User: The target is a DinB family protein from Bacteroidota.

Target sequence: MSTEAQVLAHTMEKTREYTRMYLDKLVDQDPHRRFVCEGKELNTVYWLVAHIASTQNGLLLMATDGPFEKFSWAKHFGRSSAGLPPEQCPPFAEVLGTFHRIHDKAIAHIASLSGSALTGPNRTGIAIIGTTVRDVIVHAIRHEGLHTGHLSWLCKLYGIKTM

Starting minibinder sequence: DEDEDEDEDELTRAGLIAWDILLEILDDDDNEDGEVTREAVLEKLKKKKLSPSQMELVVEVLERYFAYKGMELFISEEEQKALVQ

Folding the sequences together gives this model.
């Protein structure tokens, strides 16, 4: 039977299944298309994919003593960032490749954590996340889920039917 | 950006700022070794244009992170004042 760490990793897998479902519906669309709602610009598909990858690299790898990976564009897609102008962005295929690779590494790393590692302190300093490594992992899972919701709304804005 | 809530508590915002600084340093193209140095931290702190109370909290978080890594970071009150000016 699964350990707590393996259940968390499984939850990451199940979460990514929904993210991938929406990204598959967007495969033929320009990921840089920016929609505006009541005068406010929404984040693009490109930004969301890059942002999730960068966030999980930090929260699921760096914050848990996992195999953190340096990639040159990550700094431009952090929380509340503007990203890069499309002409300065790496090809979407490269960002999407990193998005999948970071998640696969994080699944393997998280699944390997001991119970004592999970109860260890949250070292990010971000108090709202909680006090433990477990809380950091739970937050990272919810964080992708939140942005998957954003992707689902982007599908509607692109005019993509889900029925 | 509408993702930032004005109701965020001061500690949570300080943690987010500190975490952003660490990630910015680690992802810097010029940082081949992946080191987080005192000089890089000071440079990023200055760019954040923090209030005196935010600076104090953010520095405390960063000093704890360095201690966790077995390293020392010390940023004096005078340095903190210079950074918020």

All structures and binding outcomes here are computed, not measured.

Binder Thr12 rests against target Ile128 and hydrogen-bonds to its backbone. Is Thr12 to Val harmful or helpful to the complex?

Advisor: Harmful, by prediction, and the variant cannot be placed reliably on the target. Valine has a similar shape but no hydroxyl, so the lost hydrogen bond is the likely cause.

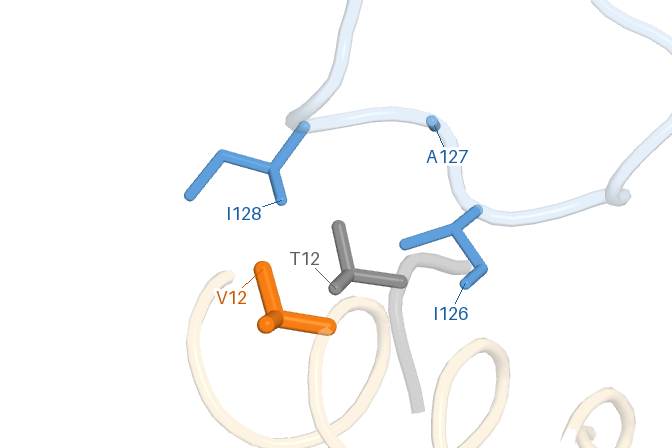
Thr12 to Val, with the old side chain gray, the new one orange, and target Ile126, Ala127 and Ile128 blue. In every panel, a dashed line is a polar contact in that particular model; only those that persist from model to model count as bonds in the text.

User: Binder Leu26 lies against target Met62 and Phe68. Does Leu26 to Phe make the association less stable?

Advisor: No, predicted stability is about the same. The ring meets target Phe68, Glu69 and Lys70, but both it and binder Leu22 lose their packing with target Met62. The gains and losses may cancel.

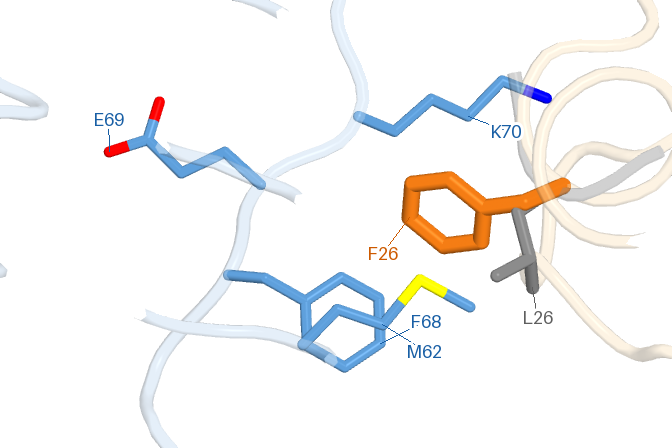
Leu26 to Phe, with target Met62, Phe68, Glu69 and Lys70.

User: Binder Ile17 only grazes target Arg79. Is Ile17 to Val favourable for binding?

Advisor: It is predicted to be neutral. Valine makes no lasting target contact, so the missing methyl group probably contributes little.

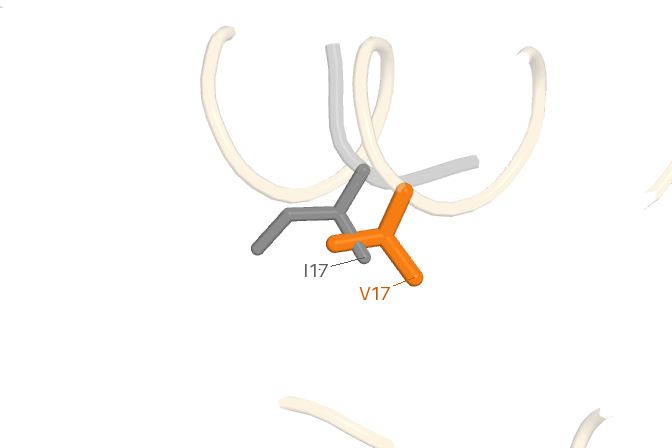
Ile17 to Val, with no target residue near enough to draw.

User: Binder Trp19 nestles among target Gly58, Leu59, Met62, Ala63, Thr124 and Ile126. Is the Trp19 to Tyr variant a poorer binder than the running best?

Advisor: Yes, it is predicted to be poorer, and its position on the target is uncertain. A smaller ring probably cannot fill this largely nonpolar pocket as the indole does.

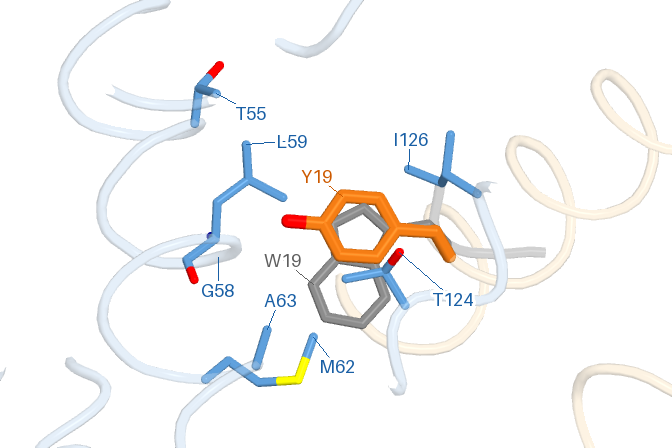
Trp19 to Tyr, with target Gly58, Leu59, Met62, Ala63, Thr124 and Ile126.

User: Binder Asp20 forms a salt bridge with target Arg79. Does Asp20 to Trp harm or help the complex?

Advisor: It harms the modelled complex, leaving no dependable binding arrangement. The cost could come from crowding by the large ring, from losing the charge pair, or both.

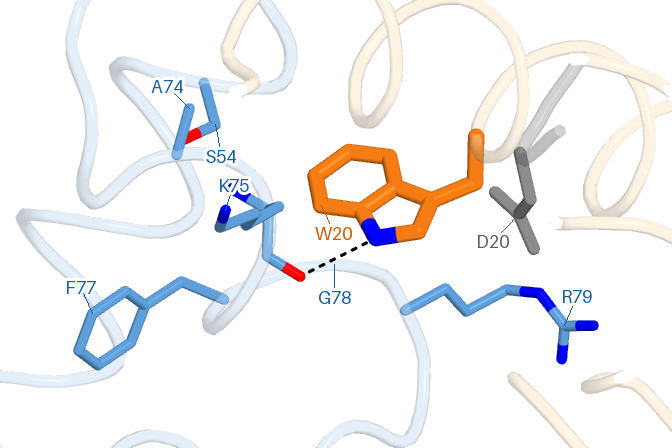
Asp20 to Trp, with target Ser54, Ala74, Lys75 and Arg79.

User: Binder Leu16 sits against target Arg79 and Ile126. Does Leu16 to Met destabilize the association?

Advisor: No, the association is predicted to become more stable, and this variant is now the running best. Methionine has the same partners, so the contacts alone do not explain the gain. Its flexible, unbranched chain may fit between them more comfortably.

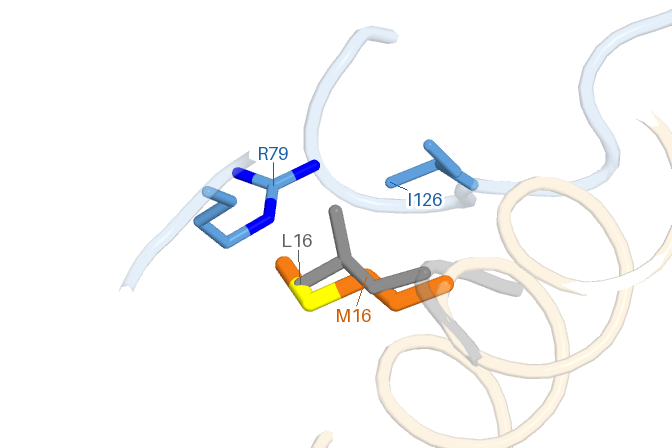
Leu16 to Met, with target Arg79 and Ile126.

User: Asp29, in a binder loop, brushes target Ser72. Is Asp29 to Tyr a favourable change?

Advisor: No, the prediction is unfavourable. Tyrosine leans on target Ser72, but binder Asp28 loses its backbone hydrogen bond to target Lys70. Accommodating the ring may shift the loop.

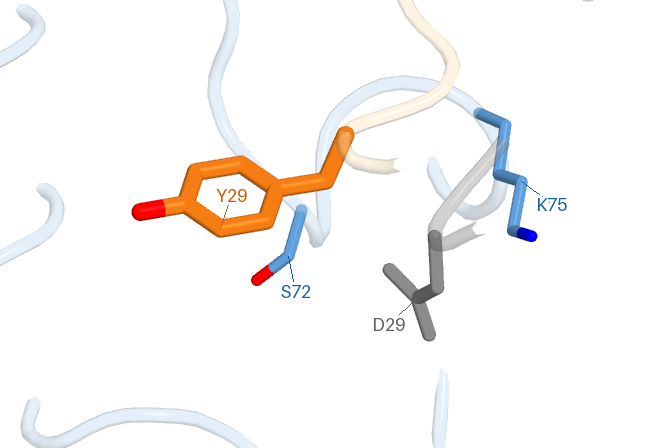
Asp29 to Tyr, with target Ser72 and Lys75.

User: Glu8, in the binder's first helix, has no consistent target contact. Does Glu8 to Leu give a poorer binder than the running best?

Advisor: No, an equivalent one by prediction. Leucine just reaches target Ile128, probably burying too little surface to matter.

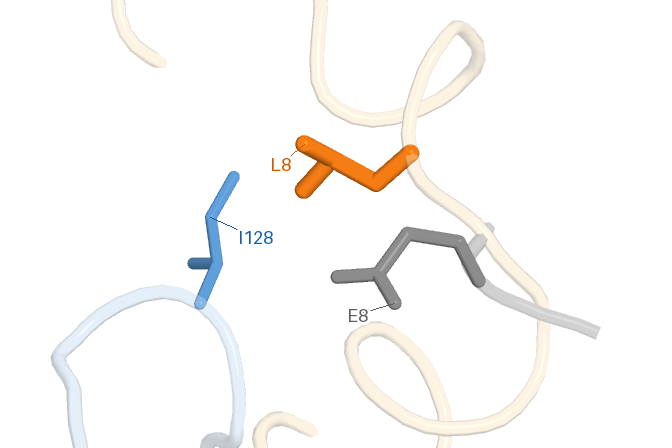
Glu8 to Leu, with target Ile128.

User: Tyr65, in the binder's third helix, lightly contacts target Met62 and Arg123. Is Tyr65 to His harmful or helpful?

Advisor: Neither; the computed effect is roughly neutral. Histidine keeps those light contacts, and binder Trp19 gains packing with target Leu59. Either ring seems adequate here, and the running best keeps tyrosine.

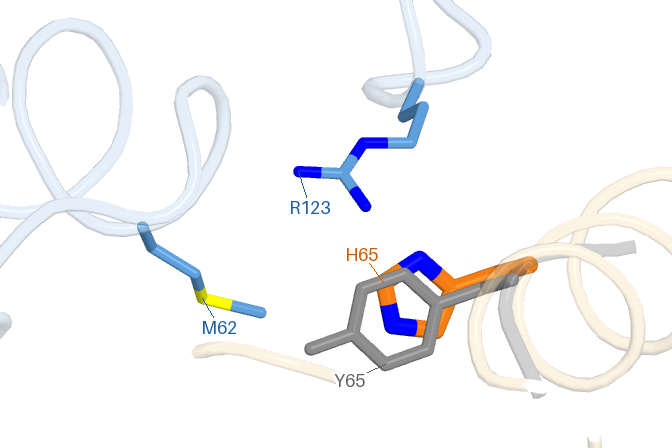
Tyr65 to His, with target Met62 and Arg123.

User: In the binder, Glu8 has no regular partner, Asn31 makes a backbone hydrogen bond to target Lys70, and Glu32 skims that lysine. Do Glu8 to Ile, Asn31 to Gln and Glu32 to Ser together make the association less stable?

Advisor: No, modelled stability is about the same. Gln31 only brushes target Lys70, while Ile8 and Ser32 make no persistent contact. That hydrogen bond looks dispensable, though the other substitutions could mask its loss.

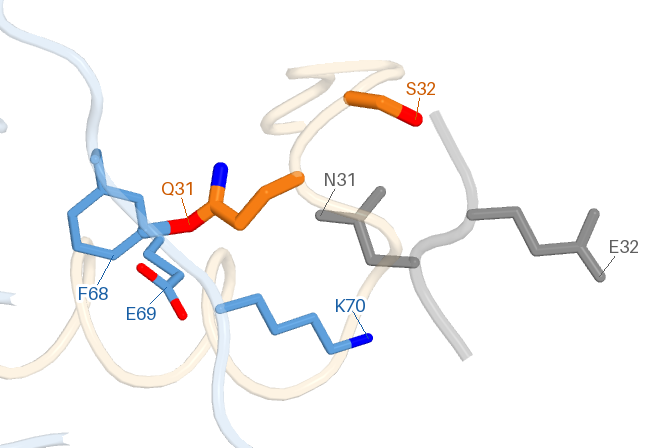
Asn31 to Gln and Glu32 to Ser, with target Phe68, Glu69 and Lys70.

User: Lys69, in the binder's third helix, forms a salt bridge with target Asp65. Is Lys69 to Glu favourable?

Advisor: No, it is predicted to be strongly unfavourable, and no reliable placement emerges. Reversing the charge probably turns attraction to target Asp65 into repulsion.

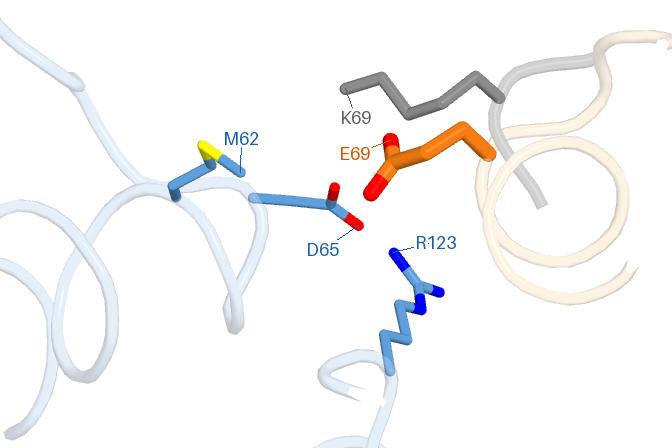
Lys69 to Glu, overlaid on the earlier complex, with target Met62, Asp65 and Arg123.

User: Binder Glu32 grazes target Lys70, binder Val61 grazes target Thr124 and Gly125, and binder Glu63 has no stable contact. Is the variant with Glu32 to Asp, Val61 to Ile and Glu63 to Lys a poorer binder than the running best?

Advisor: No, it is predicted to bind better, and all three substitutions carry forward. Asp32 and Ile61 lightly touch target Lys70 and Gly125 respectively, while Lys63 has no regular partner. Elsewhere, binder Met16 gains a backbone hydrogen bond to target Arg79, and binder Trp19 and Tyr65 settle against target Leu59 and Met62 respectively. The helices may seat better, but no single substitution can take the credit.

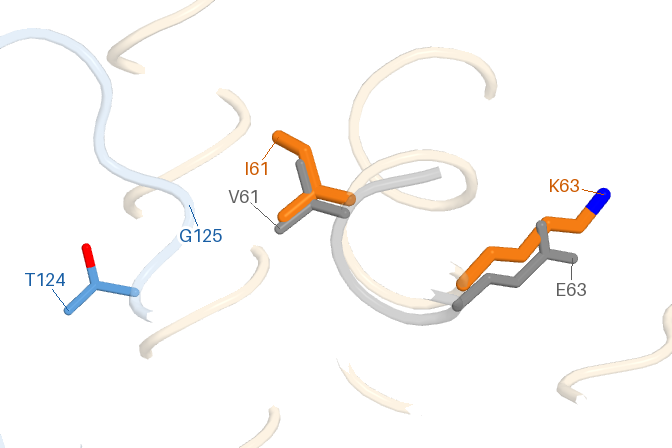
Val61 to Ile and Glu63 to Lys, with target Thr124 and Gly125.

User: Binder Ile61 just reaches target Gly125. Is Ile61 to Met harmful or helpful?

Advisor: Neither, according to the prediction, so isoleucine stays. Methionine sits more firmly on target Gly125, but binder Trp19 loses its packing with target Leu59, perhaps an even trade.

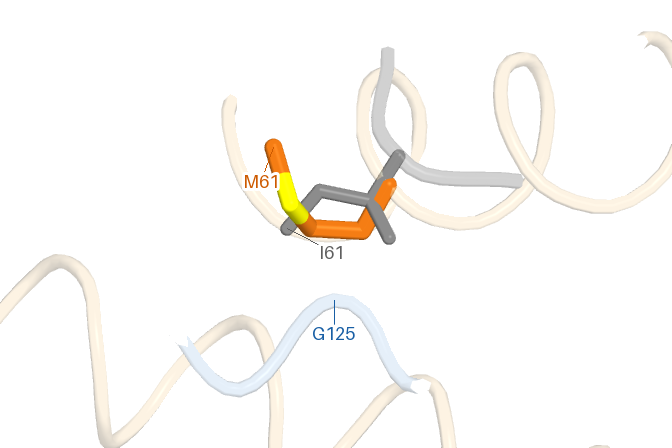
Ile61 to Met, with target Gly125.

User: Asp27, ending the binder's first helix, has glancing contacts with target Phe68, Glu69, Lys70, Phe71 and Ala74. Does Asp27 to Gln make the association less stable?

Advisor: No, predicted stability rises, making this the running best. Glutamine presses against target Phe68, Lys70 and Ala74 and hydrogen-bonds to the backbone of target Glu69 and Phe71. Binder Asp29 also gains a backbone hydrogen bond to target Lys70. Longer reach and a neutral amide that can donate hydrogen bonds probably suit this site.

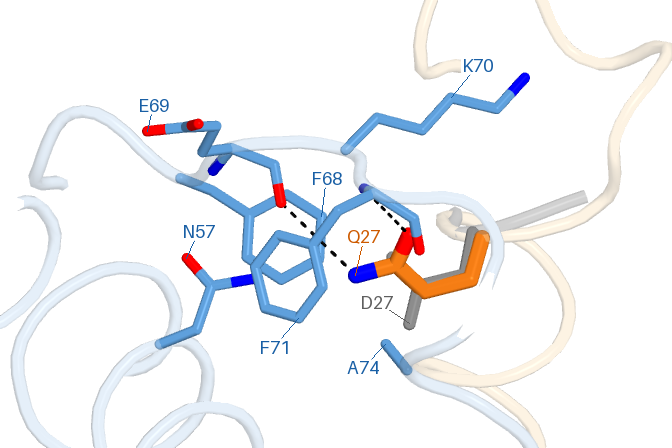
Asp27 to Gln, with target Phe68, Glu69, Lys70, Phe71 and Ala74.

User: Binder Gln27 holds those contacts, binder Leu23 lies on target Met62 and Phe68, and binder Asp1 brushes target Ser80. Are Asp1 to Asn, Leu23 to Gln and Gln27 to Trp favourable together?

Advisor: Yes, the prediction is favourable, and all three enter the running best. Trp27 spreads across target Ser54, Asn57, Gly58, Met62, Phe68 and Ala74. Gln23 keeps target Met62, and Asn1 has no lasting contact.

Binder Tyr68 gains target Pro121, while binder Lys69 comes near the like-charged target Arg123. Binder Met16 and Asp20 lose their hydrogen bond and salt bridge to target Arg79, and binder Trp19 loses target Leu59. Burying the new indole may outweigh these costs, but its effect is not isolated.

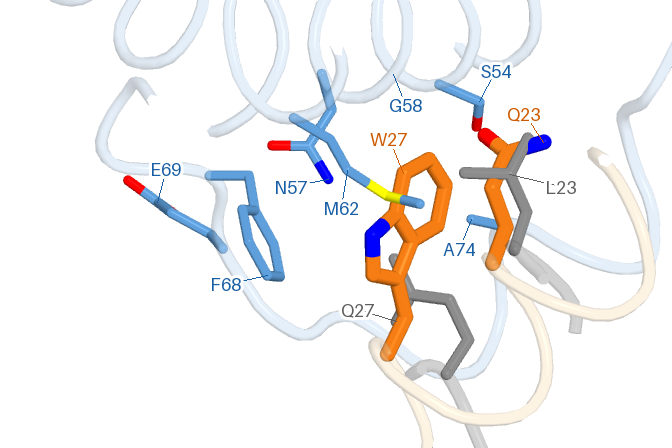
Gln27 to Trp and Leu23 to Gln, with target Ser54, Asn57, Gly58, Met62, Phe68 and Ala74.

User: Binder Tyr68 rests on target Pro121 and Arg123, binder Tyr65 skims target Met62 and Arg123, and binder Asn1 is unengaged. Do Asn1 to Glu, Tyr65 to His and Tyr68 to Pro give a poorer binder than the running best?

Advisor: Yes, a far poorer one by prediction. Glu1 grazes target His150 and His65 hydrogen-bonds to the backbone of target Arg123, but Pro68 makes no sustained contact. Binder Lys69 loses its salt bridge to target Asp65, and binder Leu26 loses target Phe68. Proline is the main suspect, since it disrupts helices and histidine alone is neutral in an earlier variant, but this remains an inference.

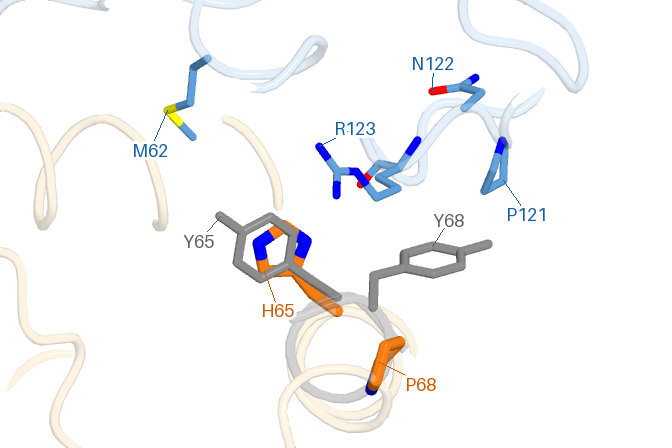
Tyr65 to His and Tyr68 to Pro, with target Met62, Pro121, Asn122 and Arg123.

User: Binder Trp19 now contacts target Gly58, Met62, Ala63, Thr124 and Ile126. Is Trp19 to Phe harmful or helpful?

Advisor: Very harmful, the prediction says. Phenylalanine reaches the same residues plus target Leu59, while binder Trp27 loses target Met62. These contacts hardly explain so large a drop. As with tyrosine, the smaller ring probably fills the pocket less completely.

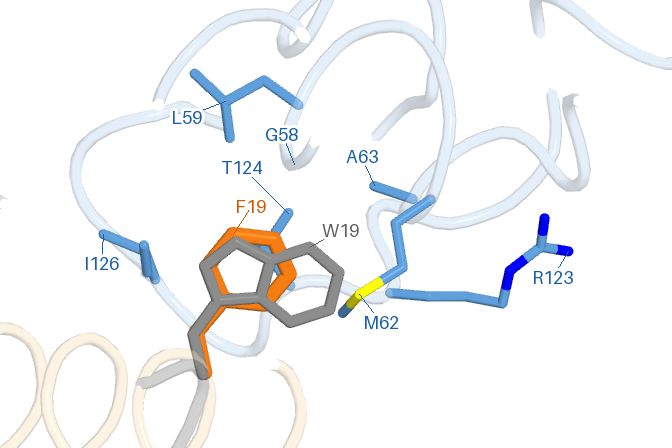
Trp19 to Phe, with target Gly58, Leu59, Met62, Ala63, Thr124 and Ile126.

User: Binder Leu11 sits against target Ala127, binder Leu22 grazes target Met62, and binder Glu2 has no regular partner. Do Glu2 to Gln, Leu11 to Lys and Leu22 to Asp make the association less stable?

Advisor: Yes, it is predicted to be much less stable. Gln2 stays unengaged, Lys11 only brushes target Gly125 and Ala127, and Asp22 skims target Met62. Binder Trp19, Gln23 and Leu26 lose packing with target Ala63, Met62 and Phe68 respectively. Binder Met16 and Asp20 regain their bonds to target Arg79, and binder Trp27 adds target Glu69, without making up the loss. Replacing leucines with charges probably disturbs the nonpolar face, though the blame cannot be divided.

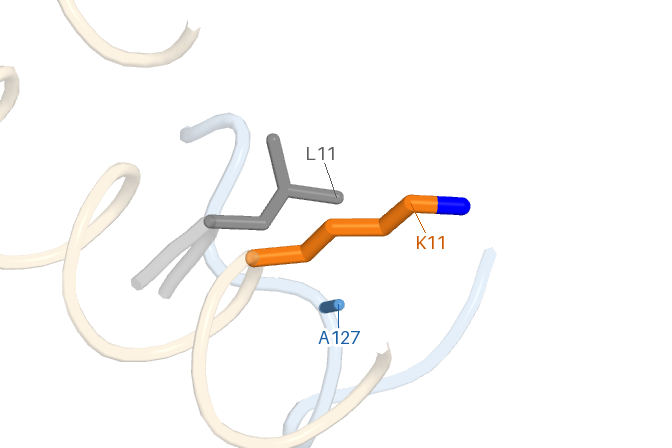
Leu11 to Lys, with target Ala127.

User: Which design is best overall?

Advisor: The one carrying Asp1 to Asn, Leu16 to Met, Leu23 to Gln, Asp27 to Trp, Glu32 to Asp, Val61 to Ile and Glu63 to Lys. It is predicted to bind far better than the start, with a confidently modelled interface.

Its sequence: NEDEDEDEDELTRAGMIAWDILQEILWDDDNDDGEVTREAVLEKLKKKKLSPSQMELVVEILKRYFAYKGMELFISEEEQKALVQ

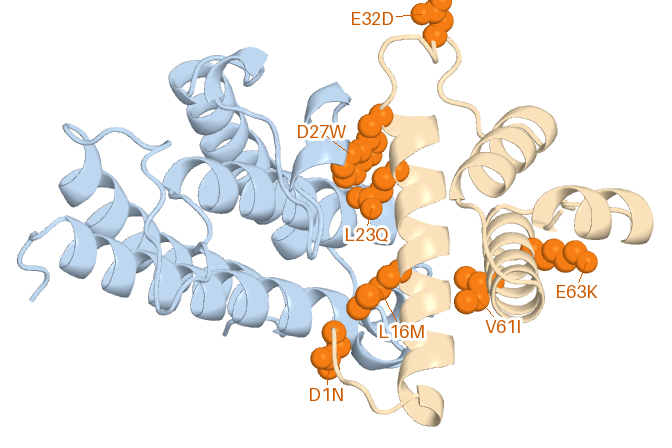
The whole final complex, with the target pale blue, the binder pale orange and side chains that differ from the start as orange spheres.

User: What does this target want from a binder?

Advisor: The predictions favour a largely nonpolar face on the binder's first helix, centred on Trp19 in the pocket around target Met62 and Ile126. They prefer methionine to leucine at binder position 16, with Leu11 and Leu26 providing flanking contacts. At position 27, glutamine beats aspartate, and tryptophan does better still in combination with Gln23 and Asn1.

They also favour specific polar anchors: the hydroxyl of binder Thr12 at the backbone of target Ile128, and the positive charge of binder Lys69 facing target Asp65. Beside that lysine, binder Tyr68 covers target Pro121 and Arg123.

On the binder, the predictions argue against smaller rings at 19, bulky aromatics at 20 or 29, and a negative charge at 69. Less certainly, because the substitutions come in groups, they disfavour proline at 68 and charged residues at 11 and 22.